The target is a bacterial DUF4160 domain-containing protein: MPVLARFYGMVVKMYLQGKEHGMAHIHVIYGECAGVIDVKTGQMLEGDLPAKALTMVREWTAANRDALLEMWETQSFRQLLPLE

The starting antibody Fv, with heavy (HC) and light (LC) chains each numbered sequentially: VH: QITLKESGPTLVKPTQTLTLTCTVSGFSLTKYDVHWIRQPPGKALEWLGVIKKNGDKGYNAAFMSRLTITKDNSKNQVVLTMNNMDPVDTATYYCARSLLFDQILIYWGQGTLVTVSS VL: DIQMTQSPSSLSASVGDRVTITCKASQDIYYDLAWYQQKPGKAPKLLIYDAGTRFTGVPDRFSGSGYGTDFTFTISSLQPEDIATYFCQQYEGDPVTFGQGTKLEIK

Backbone model:
């Protein structure tokens, strides 16, 4: 699973597979917690990420939405800048 | 505080069935997967299987003919049953909880040594 | 099954030394590799996941790197409490598999 960024104790990853319904999503690990985030909306679809991590992830996702959507569609992955 | 603790017999005779119980605290078995792993003395860890939050099971093919994993969500218990024990099955047996979505084993029980001997 | 081969199987080093352990996967596992520390008589503890991310509370002298099939674990300055066996684990494929371990001793 490609790692796209690491910041503030978080790891952001994107699946190589799981294309049945085509919803662009990322996986985030934060300590002992994890979540699946909808790229278009920034909402957690499933997981146990705490509220502070969710706020940072939503901000980072919004800043990188176009790049994330491109990588999802092309399955050609690159690292992105961490959250400021 | 998340904890897992293995309990059961420490001595089993060859051909007997081993039953181990993992008692969990601090999380729900309906929300997280629990794995069984063993370690023969001085050897590598071996993954035995998993019982998933939804009740589905995954077994290592090397053990699946004699291995059963079950759980009782209301009792916070996961049960390992292994038939036809042999001296080569002597090991420390662990239960562990993984992270959501990835099989990264972040919480481990203390383990229980099971010796298989006549 | 994806086989994980660790090297070396054992090593001795002095306090303050840089220690390097390698792990090789039999097929591409991308970043899906964890490193564990196991002290005698204890359960393994997670140190590193996703090849290079330290788990919460792990000292920064522990690090990891790699992608694909070749992975490296490093202790930048060995401490007396680091005496343990270290294992890699892949979680890309089923079943999850572990390296055979590296026993680290202090001279």

All structures and binding changes here are computed predictions, unconfirmed by measurement.

HC Phe101 rests against target His27, Ala34, Gly35, Val36, Glu46 and Gly47. How does HC Phe101→Met change binding?

It sharply erodes predicted binding, so the starting design remains the parent. No reliable pose emerges, but a flexible chain may cover this patch less well than a flat ring.

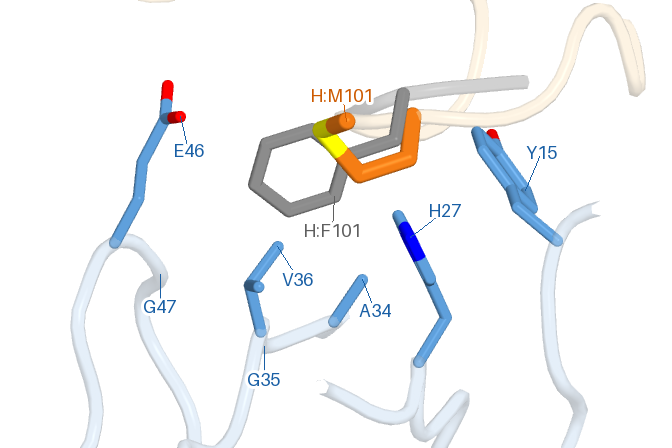
HC Phe101→Met, old side chain gray and new orange, with target residues including His27 and Val36 in blue. Throughout, dashed lines are the polar contacts of just the one model drawn; the text goes by what most predictions agree on, which may be fewer bonds.

LC Asp50 salt-bridges target Lys13 and has a backbone hydrogen bond with Arg6. Is it true that LC Asp50→Gln would favor binding?

Yes, by prediction, and this variant becomes the parent. Gln keeps the backbone bond, hydrogen-bonds to Lys13 and reaches target Val11 and Ile29, while LC Tyr49 gains a bond to target Gly31. A longer, neutral side chain probably suits this partly hydrophobic spot.

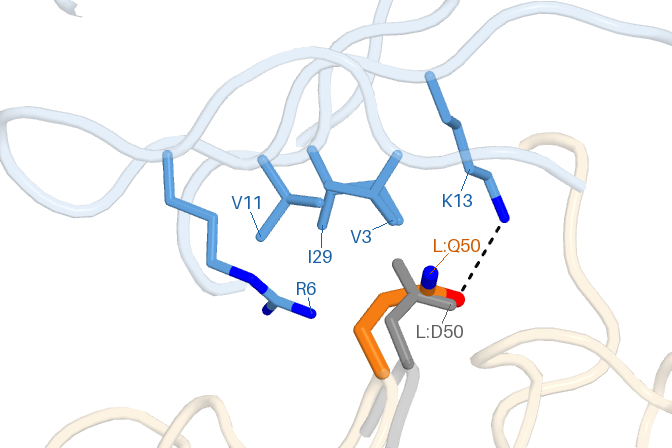
LC Asp50→Gln near target Arg6, Val11, Lys13 and Ile29.

LC Tyr30 touches target Met1 and Leu16, while LC Asp32 bonds to Met1's backbone and pairs with target Lys13. What does LC Tyr30→Phe + LC Asp32→Ala do to affinity?

It greatly lowers predicted affinity and leaves the pose uncertain. Losing the aspartate's polar bonds is a plausible cause, though neither substitution is tested alone.

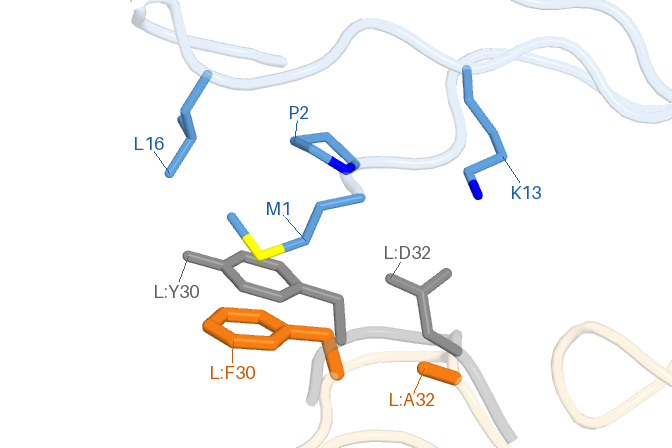
LC Tyr30→Phe + LC Asp32→Ala near target Met1, Lys13 and Leu16.

Framework residue LC Tyr49 contacts target Ile29 and hydrogen-bonds to the Gly31 backbone. How does LC Tyr49→Phe affect binding?

It leaves predicted binding about as is, and Tyr stays. Phe still meets Ile29 without the hydrogen bond, suggesting that the hydroxyl is dispensable.

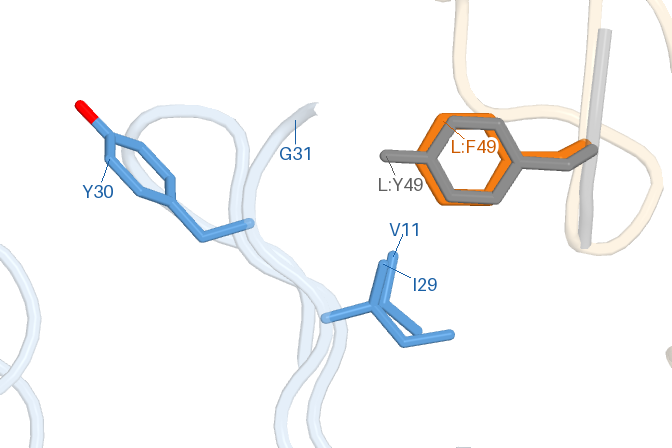
LC Tyr49→Phe beside target Ile29 and Gly31.

HC Phe101 covers the target strands around Gly35 and Gly47. Would HC Phe101→Arg favor binding over the parent?

No, it is predicted to disfavor binding. Arg touches target Tyr15, His27 and Val36 and salt-bridges Glu46, but leaves Ala34, Gly35 and Gly47. The charge pair apparently cannot repay the lost ring packing.

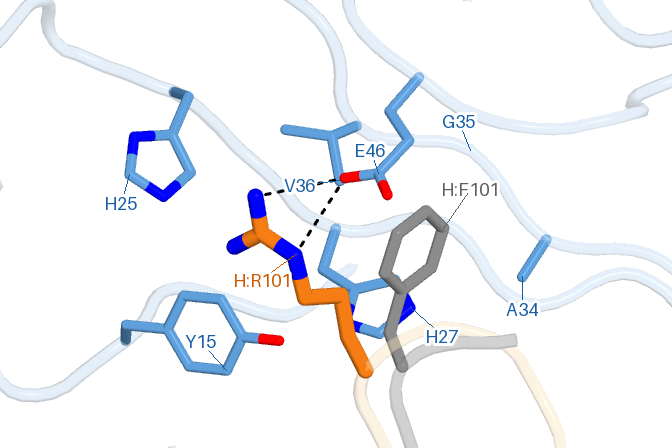
HC Phe101→Arg among target Tyr15, His27, Val36 and Glu46.

LC Gln50 lies against target Val11, Lys13 and Ile29. What does LC Gln50→Trp do to affinity?

Predicted affinity falls steeply, with no dependable pose. The indole is probably too bulky here and a poor replacement for the amide that bonds to Lys13.

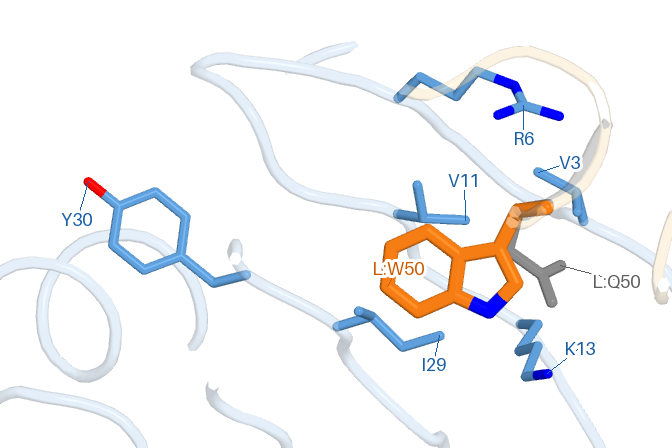
LC Gln50→Trp, overlaid on the parent's pose, near target Val11, Lys13 and Ile29.

HC Phe101 sits on the target's Gly35 patch, and LC Tyr31 touches target Val3. How does HC Phe101→Arg + LC Tyr31→Asp change binding?

Modelled binding hardly moves, and the parent stays. Arg again pairs with target Glu46, while Asp salt-bridges target Arg6. Since Arg alone does worse, the aspartate seems to offset its cost.

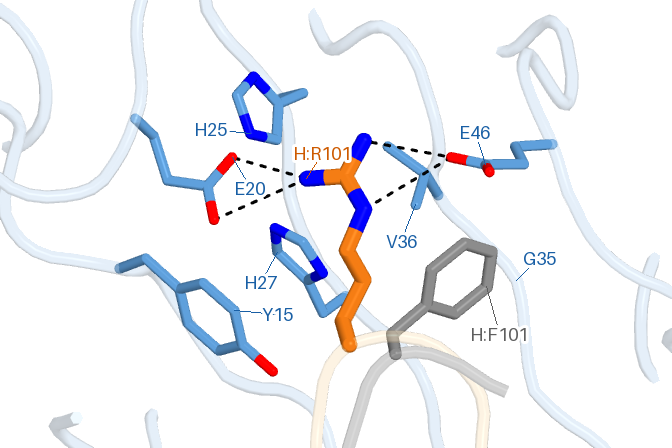
HC Phe101→Arg in the paired variant, near target Tyr15, His27 and Glu46.

Would LC Tyr31→Trp, enlarging the ring that touches target Val3, favor binding?

No, predicted binding is essentially unaffected, and the parent stands. Trp reaches target Pro2 as well as Val3, but the added contact appears to be worth little.

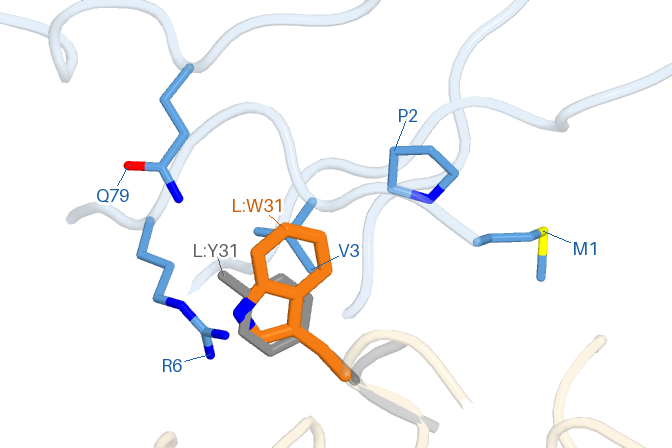
LC Tyr31→Trp beside target Pro2 and Val3.

LC Thr53 hydrogen-bonds to target Arg6 and touches Val11. What does LC Thr53→Trp do to affinity?

It lowers predicted affinity severely, and the binder cannot be placed with confidence. Trp removes the bonding hydroxyl and probably crowds the target's strands.

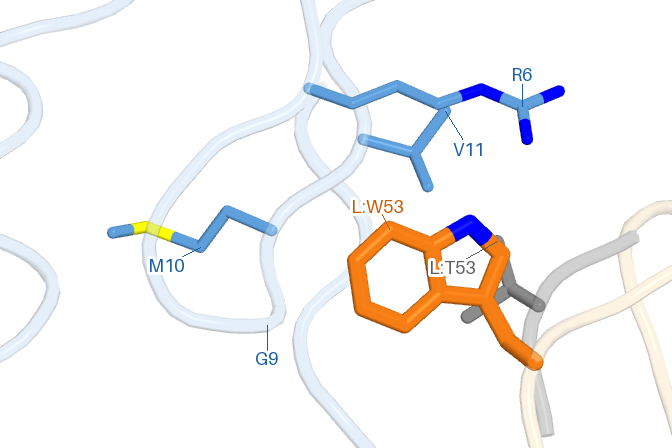
LC Thr53→Trp near target Arg6, Gly9 and Val11.

With LC Gln50 now present, how does HC Phe101→Met, replacing the ring over target Ala34, Gly35 and Val36, change binding?

It again erodes predicted binding badly. Met retains only target His27 and Val36, supporting the idea that this glycine-rich surface needs a broad, flat partner.

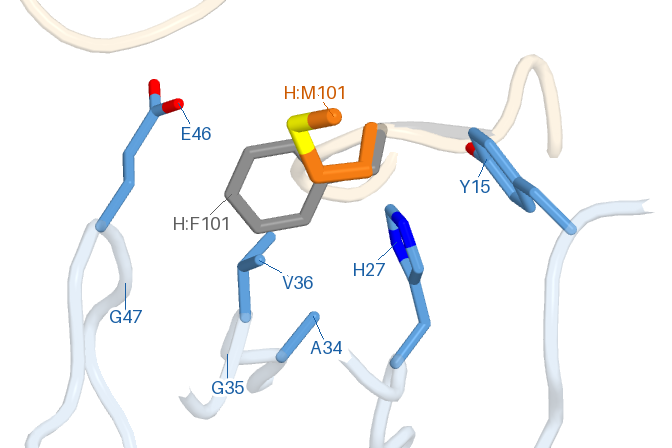
HC Phe101→Met near target His27, Gly35, Val36 and Gly47.

LC Tyr49 leans on target Ile29 and bonds to Gly31. Is it true that LC Tyr49→Arg would favor binding?

No, it is expected to disfavor binding strongly, and no trustworthy pose results. Since Phe is tolerated, the likely problem is trading a ring for a charge beside hydrophobic Ile29.

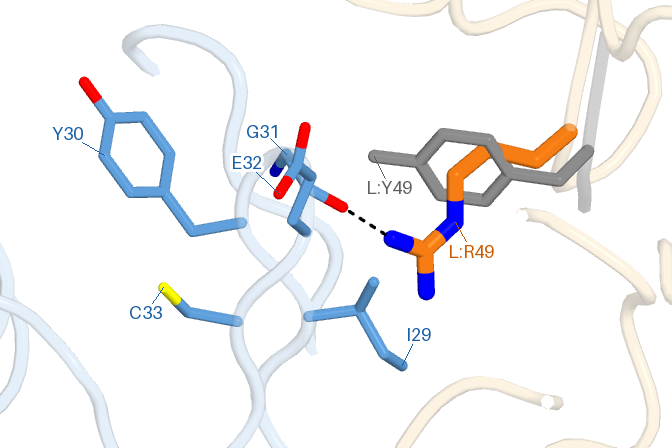
LC Tyr49→Arg near target Ile29, Gly31 and Glu32.

HC Lys53, in CDR-H2, forms a salt bridge with target Glu46. What does HC Lys53→Arg do to affinity?

It raises predicted affinity and is carried forward. Arg makes the same bridge, so the contacts do not explain the gain; its guanidinium may meet the carboxylate with better geometry.

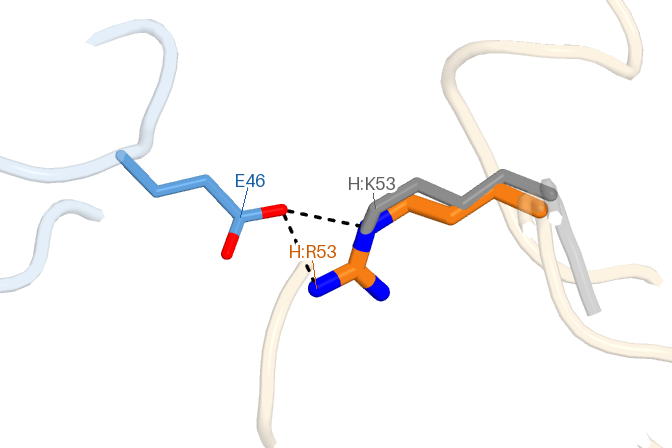
HC Lys53→Arg beside target Glu46.

In this parent, LC Tyr31 touches target Val3 and hydrogen-bonds to Gln79, while LC Thr53 bonds to target Arg6. How does LC Tyr31→Ala + LC Thr53→Ser change binding?

It greatly boosts predicted binding, and both substitutions join the parent. Ala only grazes Val3 and Arg6, Ser keeps the Arg6 bond, and framework LC Tyr67 now contacts Val3 and bonds to its backbone. Smaller side chains may let the light chain settle closer, but neither can be credited alone.

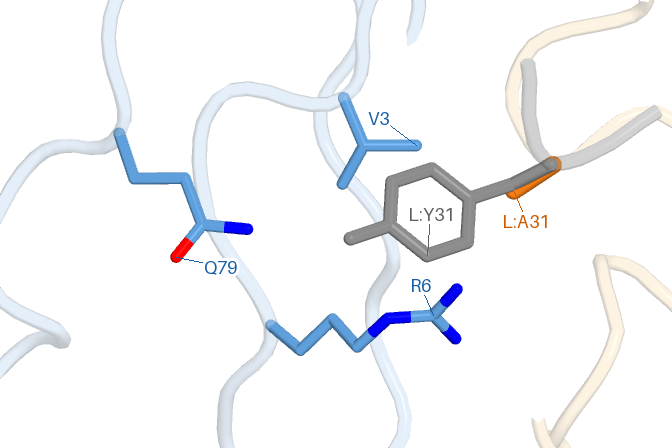
LC Tyr31→Ala near target Val3, Arg6 and Gln79.

HC Arg97 brushes target Glu32, and LC Asp32 holds target Lys13 and the Met1 backbone. Would HC Arg97→Lys + LC Asp32→Asn favor binding?

No, computed binding weakens. The new Lys makes no lasting target contact, and Asn has only a hydrogen bond to Lys13. Losing the salt bridge and Met1 bond may be responsible, though the substitutions are not separated.

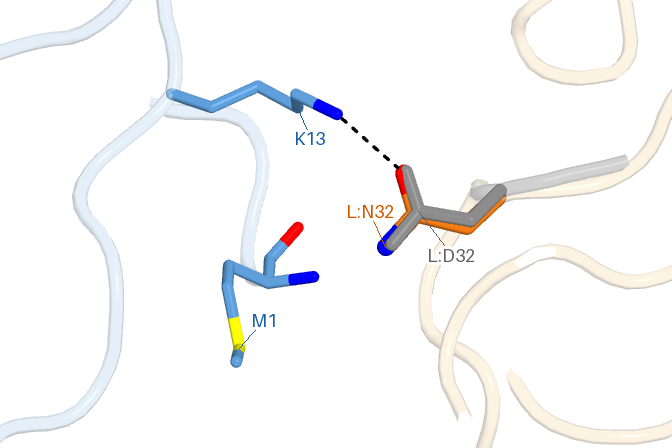
LC Asp32→Asn beside target Met1 and Lys13.

LC Gln50 touches target Val11 and Ile29 and bonds to Lys13. What does the reversal LC Gln50→Asp do to affinity?

It lowers predicted affinity, so Gln stays. Asp restores the Lys13 salt bridge and touches Val11 but misses Ile29. With LC Asp32 and HC Asp102 already pairing with that lysine, packing is probably worth more than another charge.

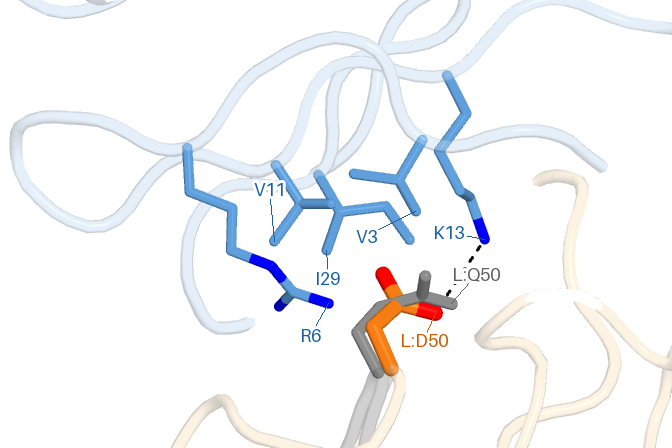
LC Gln50→Asp near target Val11, Lys13 and Ile29.

HC Ile106, in CDR-H3, rests against target Glu32. How does HC Ile106→Lys change binding?

Predicted binding is much the same, and Ile is kept. Lys forms no stable pair with Glu32, HC Leu99 loses some packing, and LC Phe55 picks up target Gly31. A nearby opposite charge does not guarantee a salt bridge.

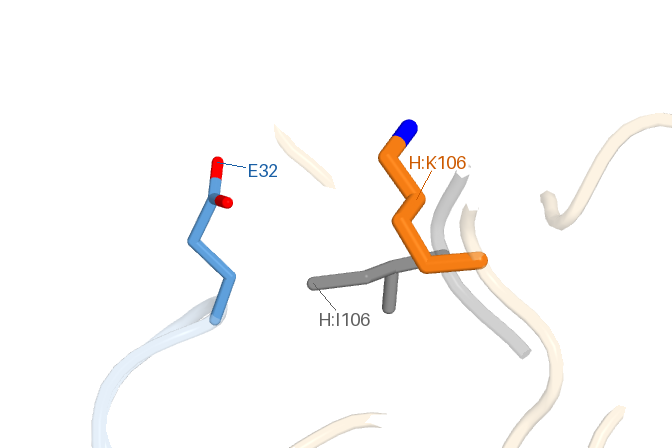
HC Ile106→Lys beside target Glu32.

HC Ser28, in CDR-H1, has no persistent contact with the target. Would HC Ser28→Asp favor binding?

No, expected binding holds about steady, and Ser stays. Asp also finds no partner, probably because it sits too far away.

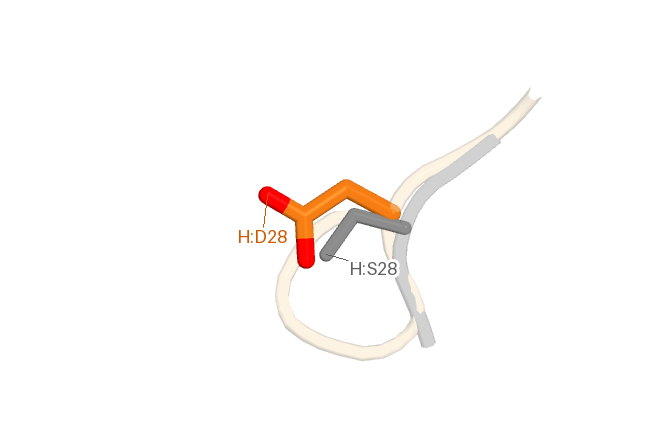
HC Ser28→Asp, with no target residue close enough to draw.

Which design comes out best?

The one carrying HC Lys53→Arg + LC Tyr31→Ala + LC Asp50→Gln + LC Thr53→Ser, which has a confidently modelled interface and is predicted to bind far better than the start: VH: QITLKESGPTLVKPTQTLTLTCTVSGFSLTKYDVHWIRQPPGKALEWLGVIKRNGDKGYNAAFMSRLTITKDNSKNQVVLTMNNMDPVDTATYYCARSLLFDQILIYWGQGTLVTVSS VL: DIQMTQSPSSLSASVGDRVTITCKASQDIYADLAWYQQKPGKAPKLLIYQAGSRFTGVPDRFSGSGYGTDFTFTISSLQPEDIATYFCQQYEGDPVTFGQGTKLEIK

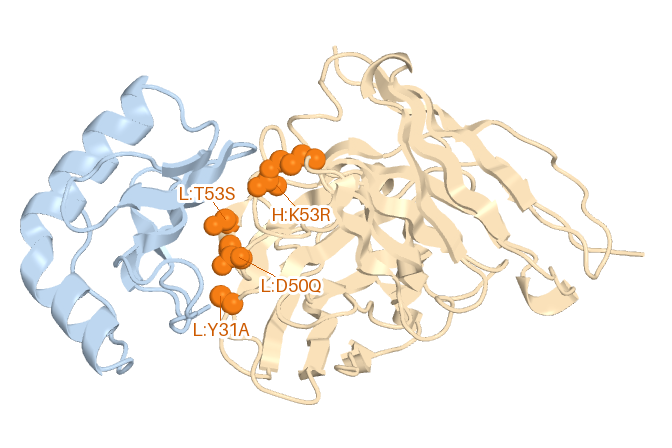
The final complex, with the target pale blue, the binder pale orange and the substituted side chains as orange spheres.

What does this target want from a binder?

The predictions favor aromatic rings at HC 101, over target Gly35, Val36 and Gly47, and at LC 49, against target Ile29. They prefer Arg at HC 53 for target Glu46, and Gln at LC 50 to bond with target Lys13 while reaching its hydrophobic neighbors. Small residues at LC 31 and LC 53 are favored together, with a hydroxyl kept for target Arg6. LC Asp32 looks worth preserving, although that evidence comes from paired substitutions.

They disfavor Met or Arg at HC 101, Arg at LC 49, and bulky Trp at LC 50 or LC 53. Charges that find no partner, as at HC 28 and HC 106, bring no predicted benefit.